The target is a bacterial DUF1214 domain-containing protein.

Target sequence: MNVVPEDNDGNTPYTLTIAEKVPVDGFTSITVYNSKGYLEKNSLDAYSINNVTAQKNQDGTVTIHFGGDPSNSNYLPITPGWNYIVRMYQPKKELLEGSWKFPDSKAVK

Starting antibody Fv, numbered sequentially along each chain: VH: EVQLLESGPGLVKPSQTLSLTCTVSGGSIRGDFVEWSWIRQHPGKGLEWIGYIFYIGITGYNPSLKSRVAMSVDTSKNQFSLTLSSVTAADTAVYYCARGRKGNFALGIWGQGTLVTVSS VL: DIQMTQSPSSLSASVGDRVTIACRASQSVVFLLNWYQQKPGKAPKLLIYAASNLESGVPSRFSGSGSGTDFTLTISSVRPEDFATYFCQQSLIYPYTFGQGTKVDIK

Folding the sequences together gives this model.
């Protein structure tokens, strides 16, 4: 699933909160790409987050921070024209049939 | 530098199980979320992706082979393995193991390949 | 499954020629399209990932372009070591699928 945020200027941070109950038997990963579809090199070597190794919120959800403060948990740097791809491993029927929708990311104002 | 080497029997009789092991050197399977994959190539033909495994044991298989394929990983031996049950002559191929790149999942590093012939 | 179709299936070229190989996906793969080179008796070697990114150590005469369903591999000036079979492969949706290959022969 490829997502192009509406305000993908590289200066508007986004958050994505992944529910504890994603309908997968495997895991979920998020990878950030630049406007040309490349993994943009960065000093953190940070391109991808998965819900197995990510820091969890107290309610069991995972919040990914696209851009903004690099000290935030689960931080992924962004650049002008950025986008991301969601991969869901061993998806269950709800996901395959489309009765469950992956959450939208939200701009941080 | 990470290197991959396939090993296993080169000849398998019809209806038996084909078993292959990929040994990883110059790097570690444990602790890296990349796809460890098997791919095969029939003589003079194209490439067919068989499946992936992550070091935590999560797998995904080509639906065309799914009922006959199993993959496993042994992080202590730095190896991952493929079994294909109930083989026929159509399973004769060169079998490759490969390591996926982070993020874009291209097959960046390949083993040298091993020919498996299914013959009476 | 996403069907990958390459054209042509084979071609002959002289050293110095410009070679182009097309790859078409049956549905959009966005930019997750990779190109491999395979010489006889050898494993495939990754040339280009994510449509246009040159893998480390690959000569700059190789380039890739395209997005969505239509992609092209270009060799700007063919050298003797480039006579091989080339495969495209999508890595967006499982199962990963390859084109049938394009054999580039010396004329």
């Amino acid at each position: 699933m490829n997502v192009v945020p509406e305000d993908n200027d590289g200066n508007t941070p986004y958050t994505l909160t992944i529910a504890e109950k994603v309908p997968v038997d495997g895991f979920t990963s998020i990878t950030v790409y630049n406007s040309k579809g490349y993994l943009e090199k960065n000093s953190l070597d940070a391109y991808s987050i998965n819900n197995v190794t990510a820091q969890k919120n107290q309610d069991g959800t995972v919040t990914i921070h696209f851009g903004g403060d690099p000290s935030n948990s689960n931080y992924l740097p962004i650049t002008p024209g950025w986008n991301y791809i969601v991969r869901m491993y061993q998806p269950k029927k709800e996901l395959l049939e489309g009765s469950w929708k992956f959450p939208d990311s939200k701009a941080v104002k | 530098e990470v290197q991959l080497l396939e090993s296993g029997p080169g000849l398998v009789k019809p209806s038996q199980t084909l078993s292959l092991t990929c040994t990883v050197s110059g790097g570690s399977i444990r602790g890296d979320f990349v796809e460890w994959s098997w791919i095969r190539q029939h003589p003079g033909k194209g490439l067919e992706w068989i499946g992936y495994i992550f070091y935590i044991g999560i797998t995904g298989y080509n639906p065309s082979l799914k009922s006959r394929v199993a993959m496993s990983v042994d992080t202590s031996k730095n190896q991952f393995s493929l079994t294909l049950s109930s083989v026929t002559a159509a399973d004769t191929a060169v079998y490759y193991c490969a390591r996926g790149r982070k993020g874009n999942f291209a097959l960046g590093i390949w083993g040298q390949g091993t020919l498996v012939t299914v013959s009476s | 499954d996403i069907q990958m179709t390459q054209s042509p299936s084979s071609l002959s070229a002289s050293v110095g020629d410009r070679v182009t190989i097309a790859c078409r996906a049956s549905q959009s793969v966005v930019f997750l399209l990779n190109w491999y080179q395979q010489k006889p008796g050898k494993a495939p070697k990754l040339l280009i990932y994510a449509a246009s990114n040159l893998e480390s150590g690959v000569p700059s005469r190789f380039s890739g372009s395209g997005s969505g369903t239509d992609f092209t591999l270009t060799i700007s000036s063919v050298r003797p070591e480039d006579f091989a079979t080339y495969f495209c492969q999508q890595s967006l949706i499982y199962p990963y699928t390859f084109g049938q290959g394009t054999k580039v022969d010396i004329k």

None of these binders has been made or tested, so every structure and binding effect here is a prediction.

Q: Consider light N53Y + light S91H. Light Asn53 rests against target Tyr38, and the backbone of light Ser91 hydrogen-bonds to target Arg87. Does the pair raise, lower or preserve predicted binding?

A: It lowers it sharply, and the starting design remains the current lead. The variant has no reliable modelled pose, so its contacts are unknown. Either of the larger rings could crowd the interface, but this design cannot tell us which edit is responsible.

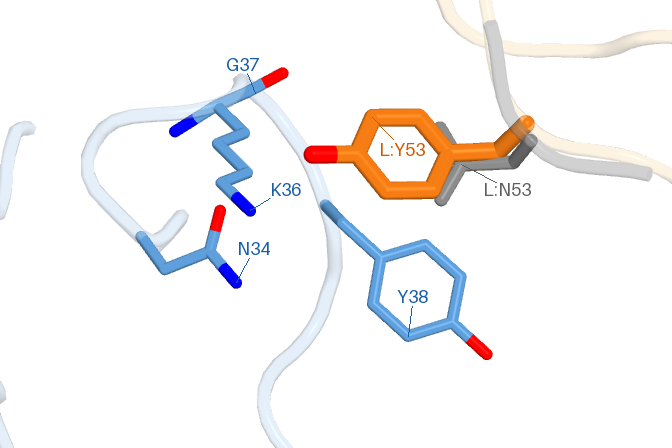
Light N53Y near target Lys36, Gly37 and Tyr38, with the old side chain in gray, the new one in orange and target residues in blue. Only one of the repeated predictions is pictured each time, with dashes for its possible hydrogen bonds; the description keeps to bonds found in a majority of the models.

Q: Heavy Phe33, in CDR-H1, lies against target Phe27, Asn50 and Val52. Would skipping heavy F33N mean missing a better binder?

A: No, predicted binding declines. Asn33 only grazes target Phe27, Ser29, Ser48 and Asn50, and light Leu92 loses its backbone hydrogen bond to target Arg87. A small polar amide probably cannot cover this partly hydrophobic patch as the ring does.

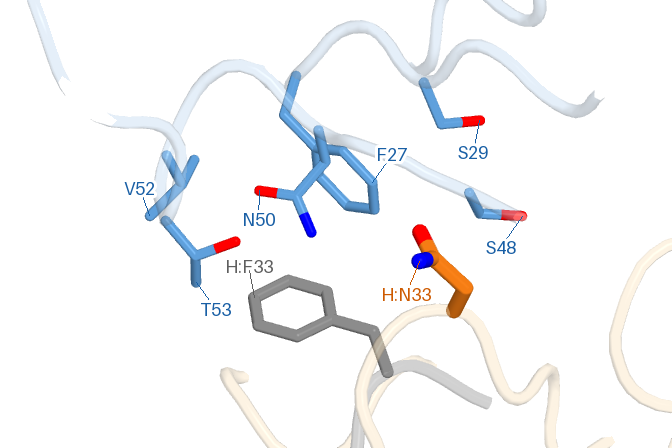
Heavy F33N with target Phe27, Ser29, Ser48, Asn50 and Val52.

Q: Light Tyr94, in CDR-L3, packs against target Tyr89. Is the binder improved by light Y94F?

A: It appears so: predicted binding rises, and this design becomes the current lead. Phe94 itself holds no consistent contact with the target, but heavy Glu35 gains a hydrogen bond to target Tyr89. Removing the hydroxyl may let that tyrosine settle toward the glutamate, which would make the benefit indirect.

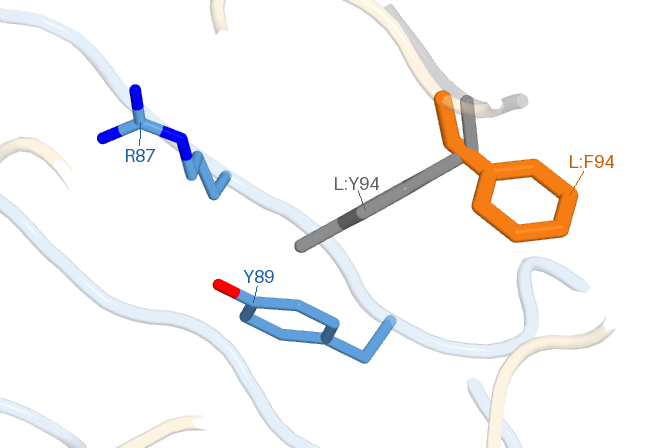
Light Y94F with target Arg87 and Tyr89.

Q: Heavy Lys102, in CDR-H3, just brushes target Leu39. Evaluate heavy K102F: better binder, worse binder or equivalent?

A: Better, by prediction, and the edit joins Y94F in the current lead. Phe102 settles against target Leu39, Tyr47 and Ser48, a largely hydrophobic surface that likely suits a ring more than a flexible, charged chain. Elsewhere, heavy Glu35 forms a salt bridge with target Arg87, light Tyr96 hydrogen-bonds to the same arginine, and light Phe94 now packs against target Tyr89. The whole interface seems to seat more snugly.

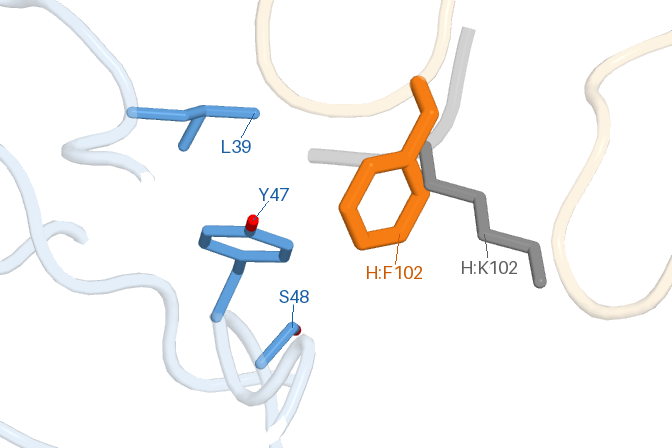
Heavy K102F with target Leu39, Tyr47 and Ser48.

Q: Heavy Phe105 leans on target Arg87, and the backbone of light Leu92 hydrogen-bonds to that same residue. In which direction does heavy F105Y + light L92Y push predicted binding?

A: Upward, and both edits are carried into the current lead. Heavy Tyr105 packs against the arginine as before. Light Tyr92 keeps the backbone bond and also reaches target Asn2, packing against it and hydrogen-bonding to its backbone. That extra reach is a plausible source of the gain, but the edits arrive together, so neither can claim the credit.

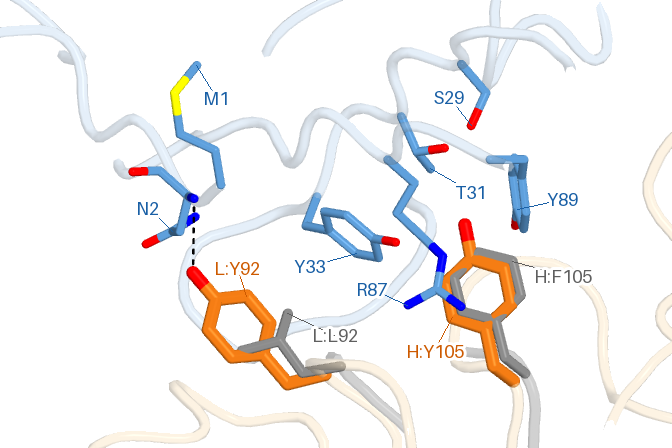
Light L92Y + heavy F105Y with target Asn2, Tyr33, Arg87 and Tyr89.

Q: Light Leu32, in CDR-L1, sits against target Ile85. What is the net effect of light L32Q on predicted binding?

A: A large net loss. Gln32 still touches Ile85, but target Arg87 loses its salt bridge with heavy Glu35 and its backbone bond from light Tyr92, while heavy Phe102 leaves target Leu39. Heavy Phe33 picks up target Phe27, Val52 and Thr53, which does not compensate. A polar amide against isoleucine is probably a poor enough match to shift the whole binder.

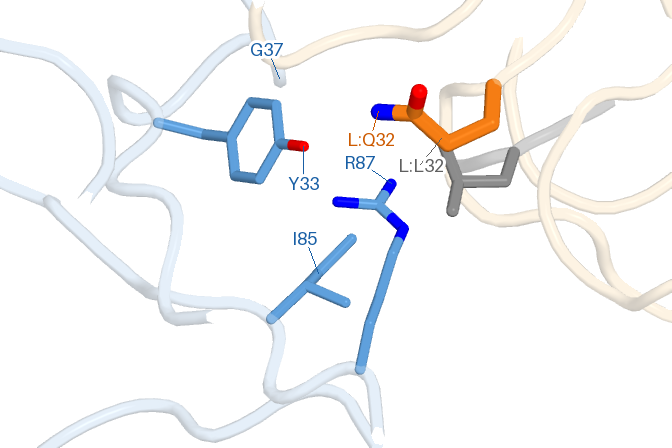
Light L32Q with target Tyr33, Gly37, Ile85 and Arg87.

Q: Consider heavy N104S, at a CDR-H3 position with no consistent target contact. Does it raise, lower or preserve predicted binding?

A: It preserves it, more or less, so the current lead keeps Asn104. Serine makes no lasting contact either, which likely explains the tolerance. The backbone bond from light Tyr92 to target Arg87 disappears here too, suggesting that its loss alone need not be costly.

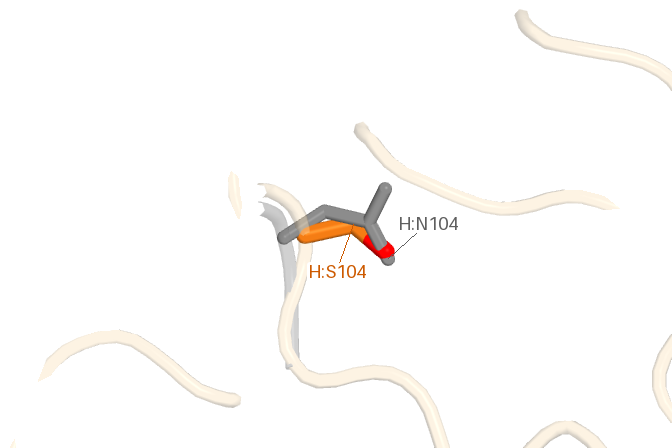
Heavy N104S, with no target residue close enough to draw.

Q: Light Tyr92 packs against target Asn2, hydrogen-bonds to that residue's backbone, and uses its own backbone to bond to target Arg87. Would leaving out light Y92K mean overlooking a better binder?

A: No, binding is expected to weaken. Lys92 gives up Asn2 and only skims Arg87, although light Tyr96 gains some packing on the arginine. Losing the ring and placing a positive charge near another both probably hurt. This supports tyrosine over lysine here, without settling how much it added over the original leucine.

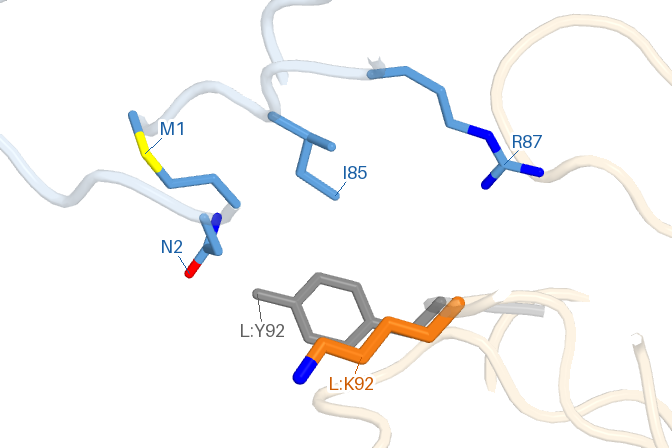
Light Y92K with target Met1, Asn2, Ile85 and Arg87.

Q: Light Ile93, in CDR-L3, has no lasting contact with the target. Is the binder improved by light I93D?

A: It appears not; predicted binding hardly changes, and Ile93 stays. Asp93 does not engage the target either. Even a swap from hydrophobic to charged seems to matter little when the side chain lies clear of the interface.

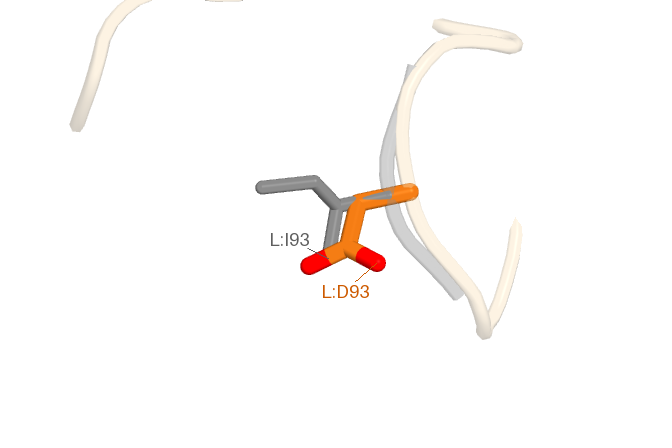
Light I93D, with no target residue near enough to show.

Q: Light Ser91 hydrogen-bonds to target Arg87 through its backbone. Evaluate light S91H on its own: better binder, worse binder or equivalent?

A: A far worse binder, by prediction. His91 keeps the backbone bond, and heavy Phe33 gains target Phe27. However, the arginine loses both heavy Glu35's salt bridge and light Tyr92's backbone bond, and heavy Phe102 slips off target Leu39. The likely problem is a bulky side chain where the arginine's partners need room. This edit could account for the first design's drop, though that does not clear N53Y.

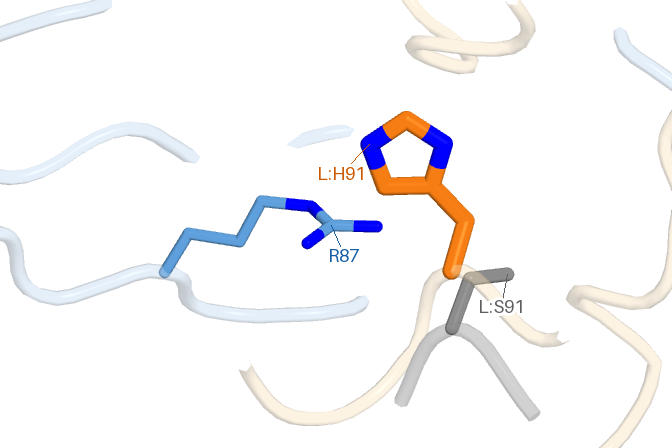
Light S91H with target Arg87.

Q: Light Asn53, in CDR-L2, rests against target Tyr38. In which direction does light N53V push predicted binding?

A: Nowhere much, and the current lead is unchanged. Val53 packs against the same tyrosine. The contact seems to need only a modestly sized side chain, whether polar or not.

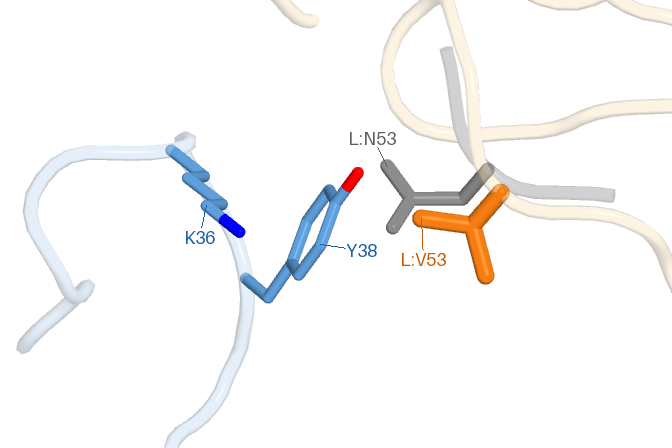
Light N53V with target Lys36 and Tyr38.

Q: Heavy Glu35, in CDR-H1, forms a salt bridge with target Arg87 and a hydrogen bond with target Tyr89. What is the net effect of heavy E35Y on predicted binding?

A: A large net loss, with no dependable pose from which to read new contacts. Tyrosine removes the negative charge that pairs with the arginine and adds considerable bulk. Either change could plausibly disrupt this part of the interface.

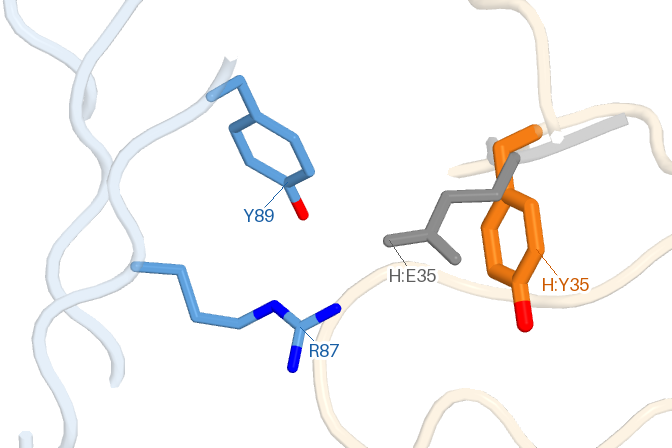
Heavy E35Y laid onto the earlier design's pose, with target Arg87 and Tyr89.

Q: Consider heavy G103N. Heavy Gly103, in CDR-H3, makes a backbone hydrogen bond to target Tyr33. Does the edit raise, lower or preserve predicted binding?

A: It lowers it greatly. Asn103 keeps the bond and packs against target Leu39, but neighbouring heavy Phe102 loses its hold on both Leu39 and target Tyr47. Heavy Phe33 gains target Phe27, to little avail. The added side chain probably takes space the Phe102 ring needs, or changes a loop shape that glycine permits.

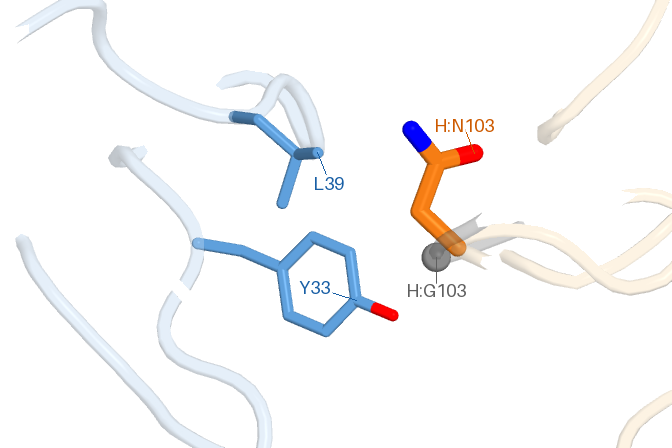
Heavy G103N with target Tyr33 and Leu39.

Q: Heavy Phe54, in CDR-H2, packs against target Phe27 and Tyr89. Would passing over heavy F54S mean missing a better binder?

A: No, predicted binding falls steeply, and the variant has no trustworthy pose. Serine is probably much too small and polar to replace a ring nestled against the target's aromatic side chains.

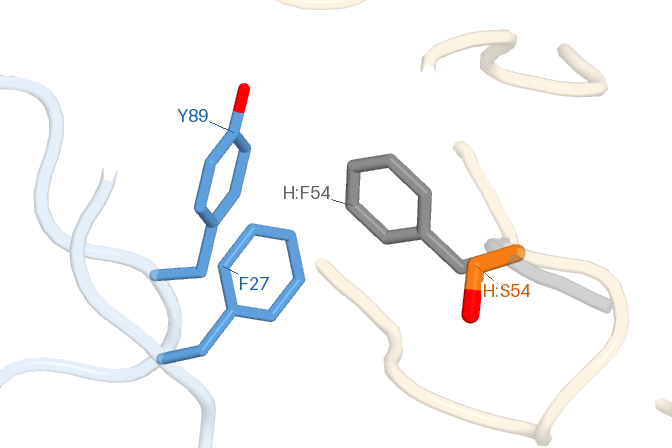
Heavy F54S laid onto the earlier design's pose, with target Phe27 and Tyr89.

Q: Light Phe31, in CDR-L1, covers target Tyr33, Gly37 and Ile85. Is the binder improved by light F31V?

A: It appears not; predicted binding becomes much worse. Val31 reaches only Gly37. Light Phe94 gains packing on target Arg87, while light Tyr92 loses its backbone bond to it. Valine is still hydrophobic, so the likely shortfall is in size and shape: it cannot span the patch as a flat ring does.

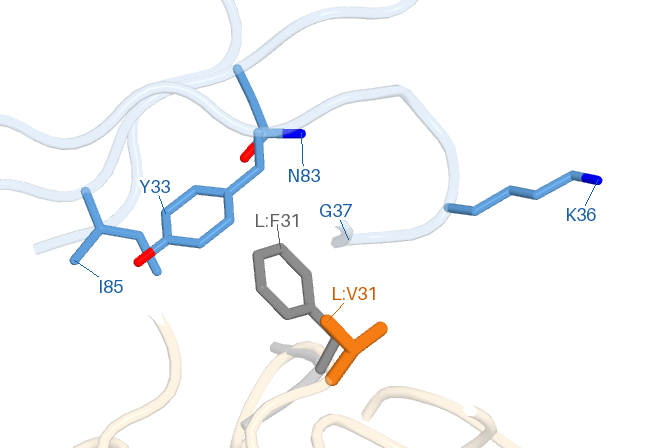
Light F31V with target Tyr33, Gly37 and Ile85.

The best design overall carries heavy K102F + heavy F105Y + light L92Y + light Y94F. It is predicted to bind far better than the starting antibody, with a confidently modelled interface.

Final sequence: VH: EVQLLESGPGLVKPSQTLSLTCTVSGGSIRGDFVEWSWIRQHPGKGLEWIGYIFYIGITGYNPSLKSRVAMSVDTSKNQFSLTLSSVTAADTAVYYCARGRFGNYALGIWGQGTLVTVSS VL: DIQMTQSPSSLSASVGDRVTIACRASQSVVFLLNWYQQKPGKAPKLLIYAASNLESGVPSRFSGSGSGTDFTLTISSVRPEDFATYFCQQSYIFPYTFGQGTKVDIK

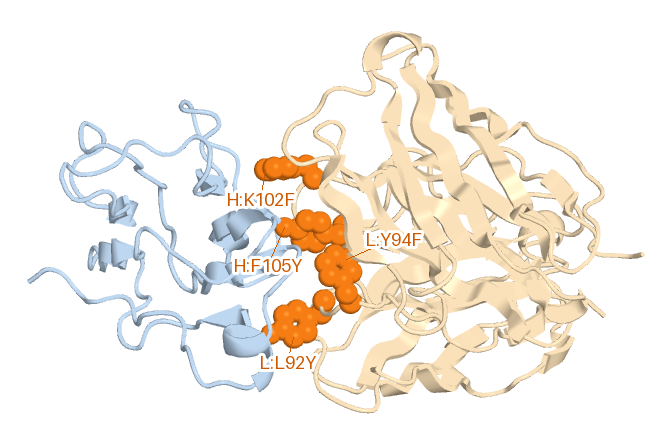
The whole final complex, with the target in pale blue, the binder in pale orange and side chains that differ from the start as orange spheres.

So what does this target want? The predictions favor a well-fitted set of partners around target Arg87 and Tyr89. Heavy Glu35 supplies the negative charge, light Ser91 offers a backbone bond with little bulk, and light Tyr96 adds a hydrogen bond. Nearby, phenylalanine is preferred to tyrosine at light 94. Tyrosines at light 92 and heavy 105 are favored as a pair, with the former reaching target Asn2.

Around that centre, the predictions favor hydrophobic side chains large enough to cover their patches: heavy Phe54 on target Phe27 and Tyr89, heavy Phe102 on target Leu39 and Tyr47, and light Phe31 and Leu32 around target Ile85. Heavy 33 also does better with a ring, and heavy 103 with glycine. Heavy 104, light 93 and light 53 each tolerate the single edit tried there, without clear benefit.

The changes to avoid, on these predictions, are shrinking the contacting rings, making light 32 polar, putting lysine at light 92, trading heavy Glu35 for a bulky neutral residue, and adding bulk at light 91 or heavy 103. An edit can keep its own contact and still cost its neighbours theirs.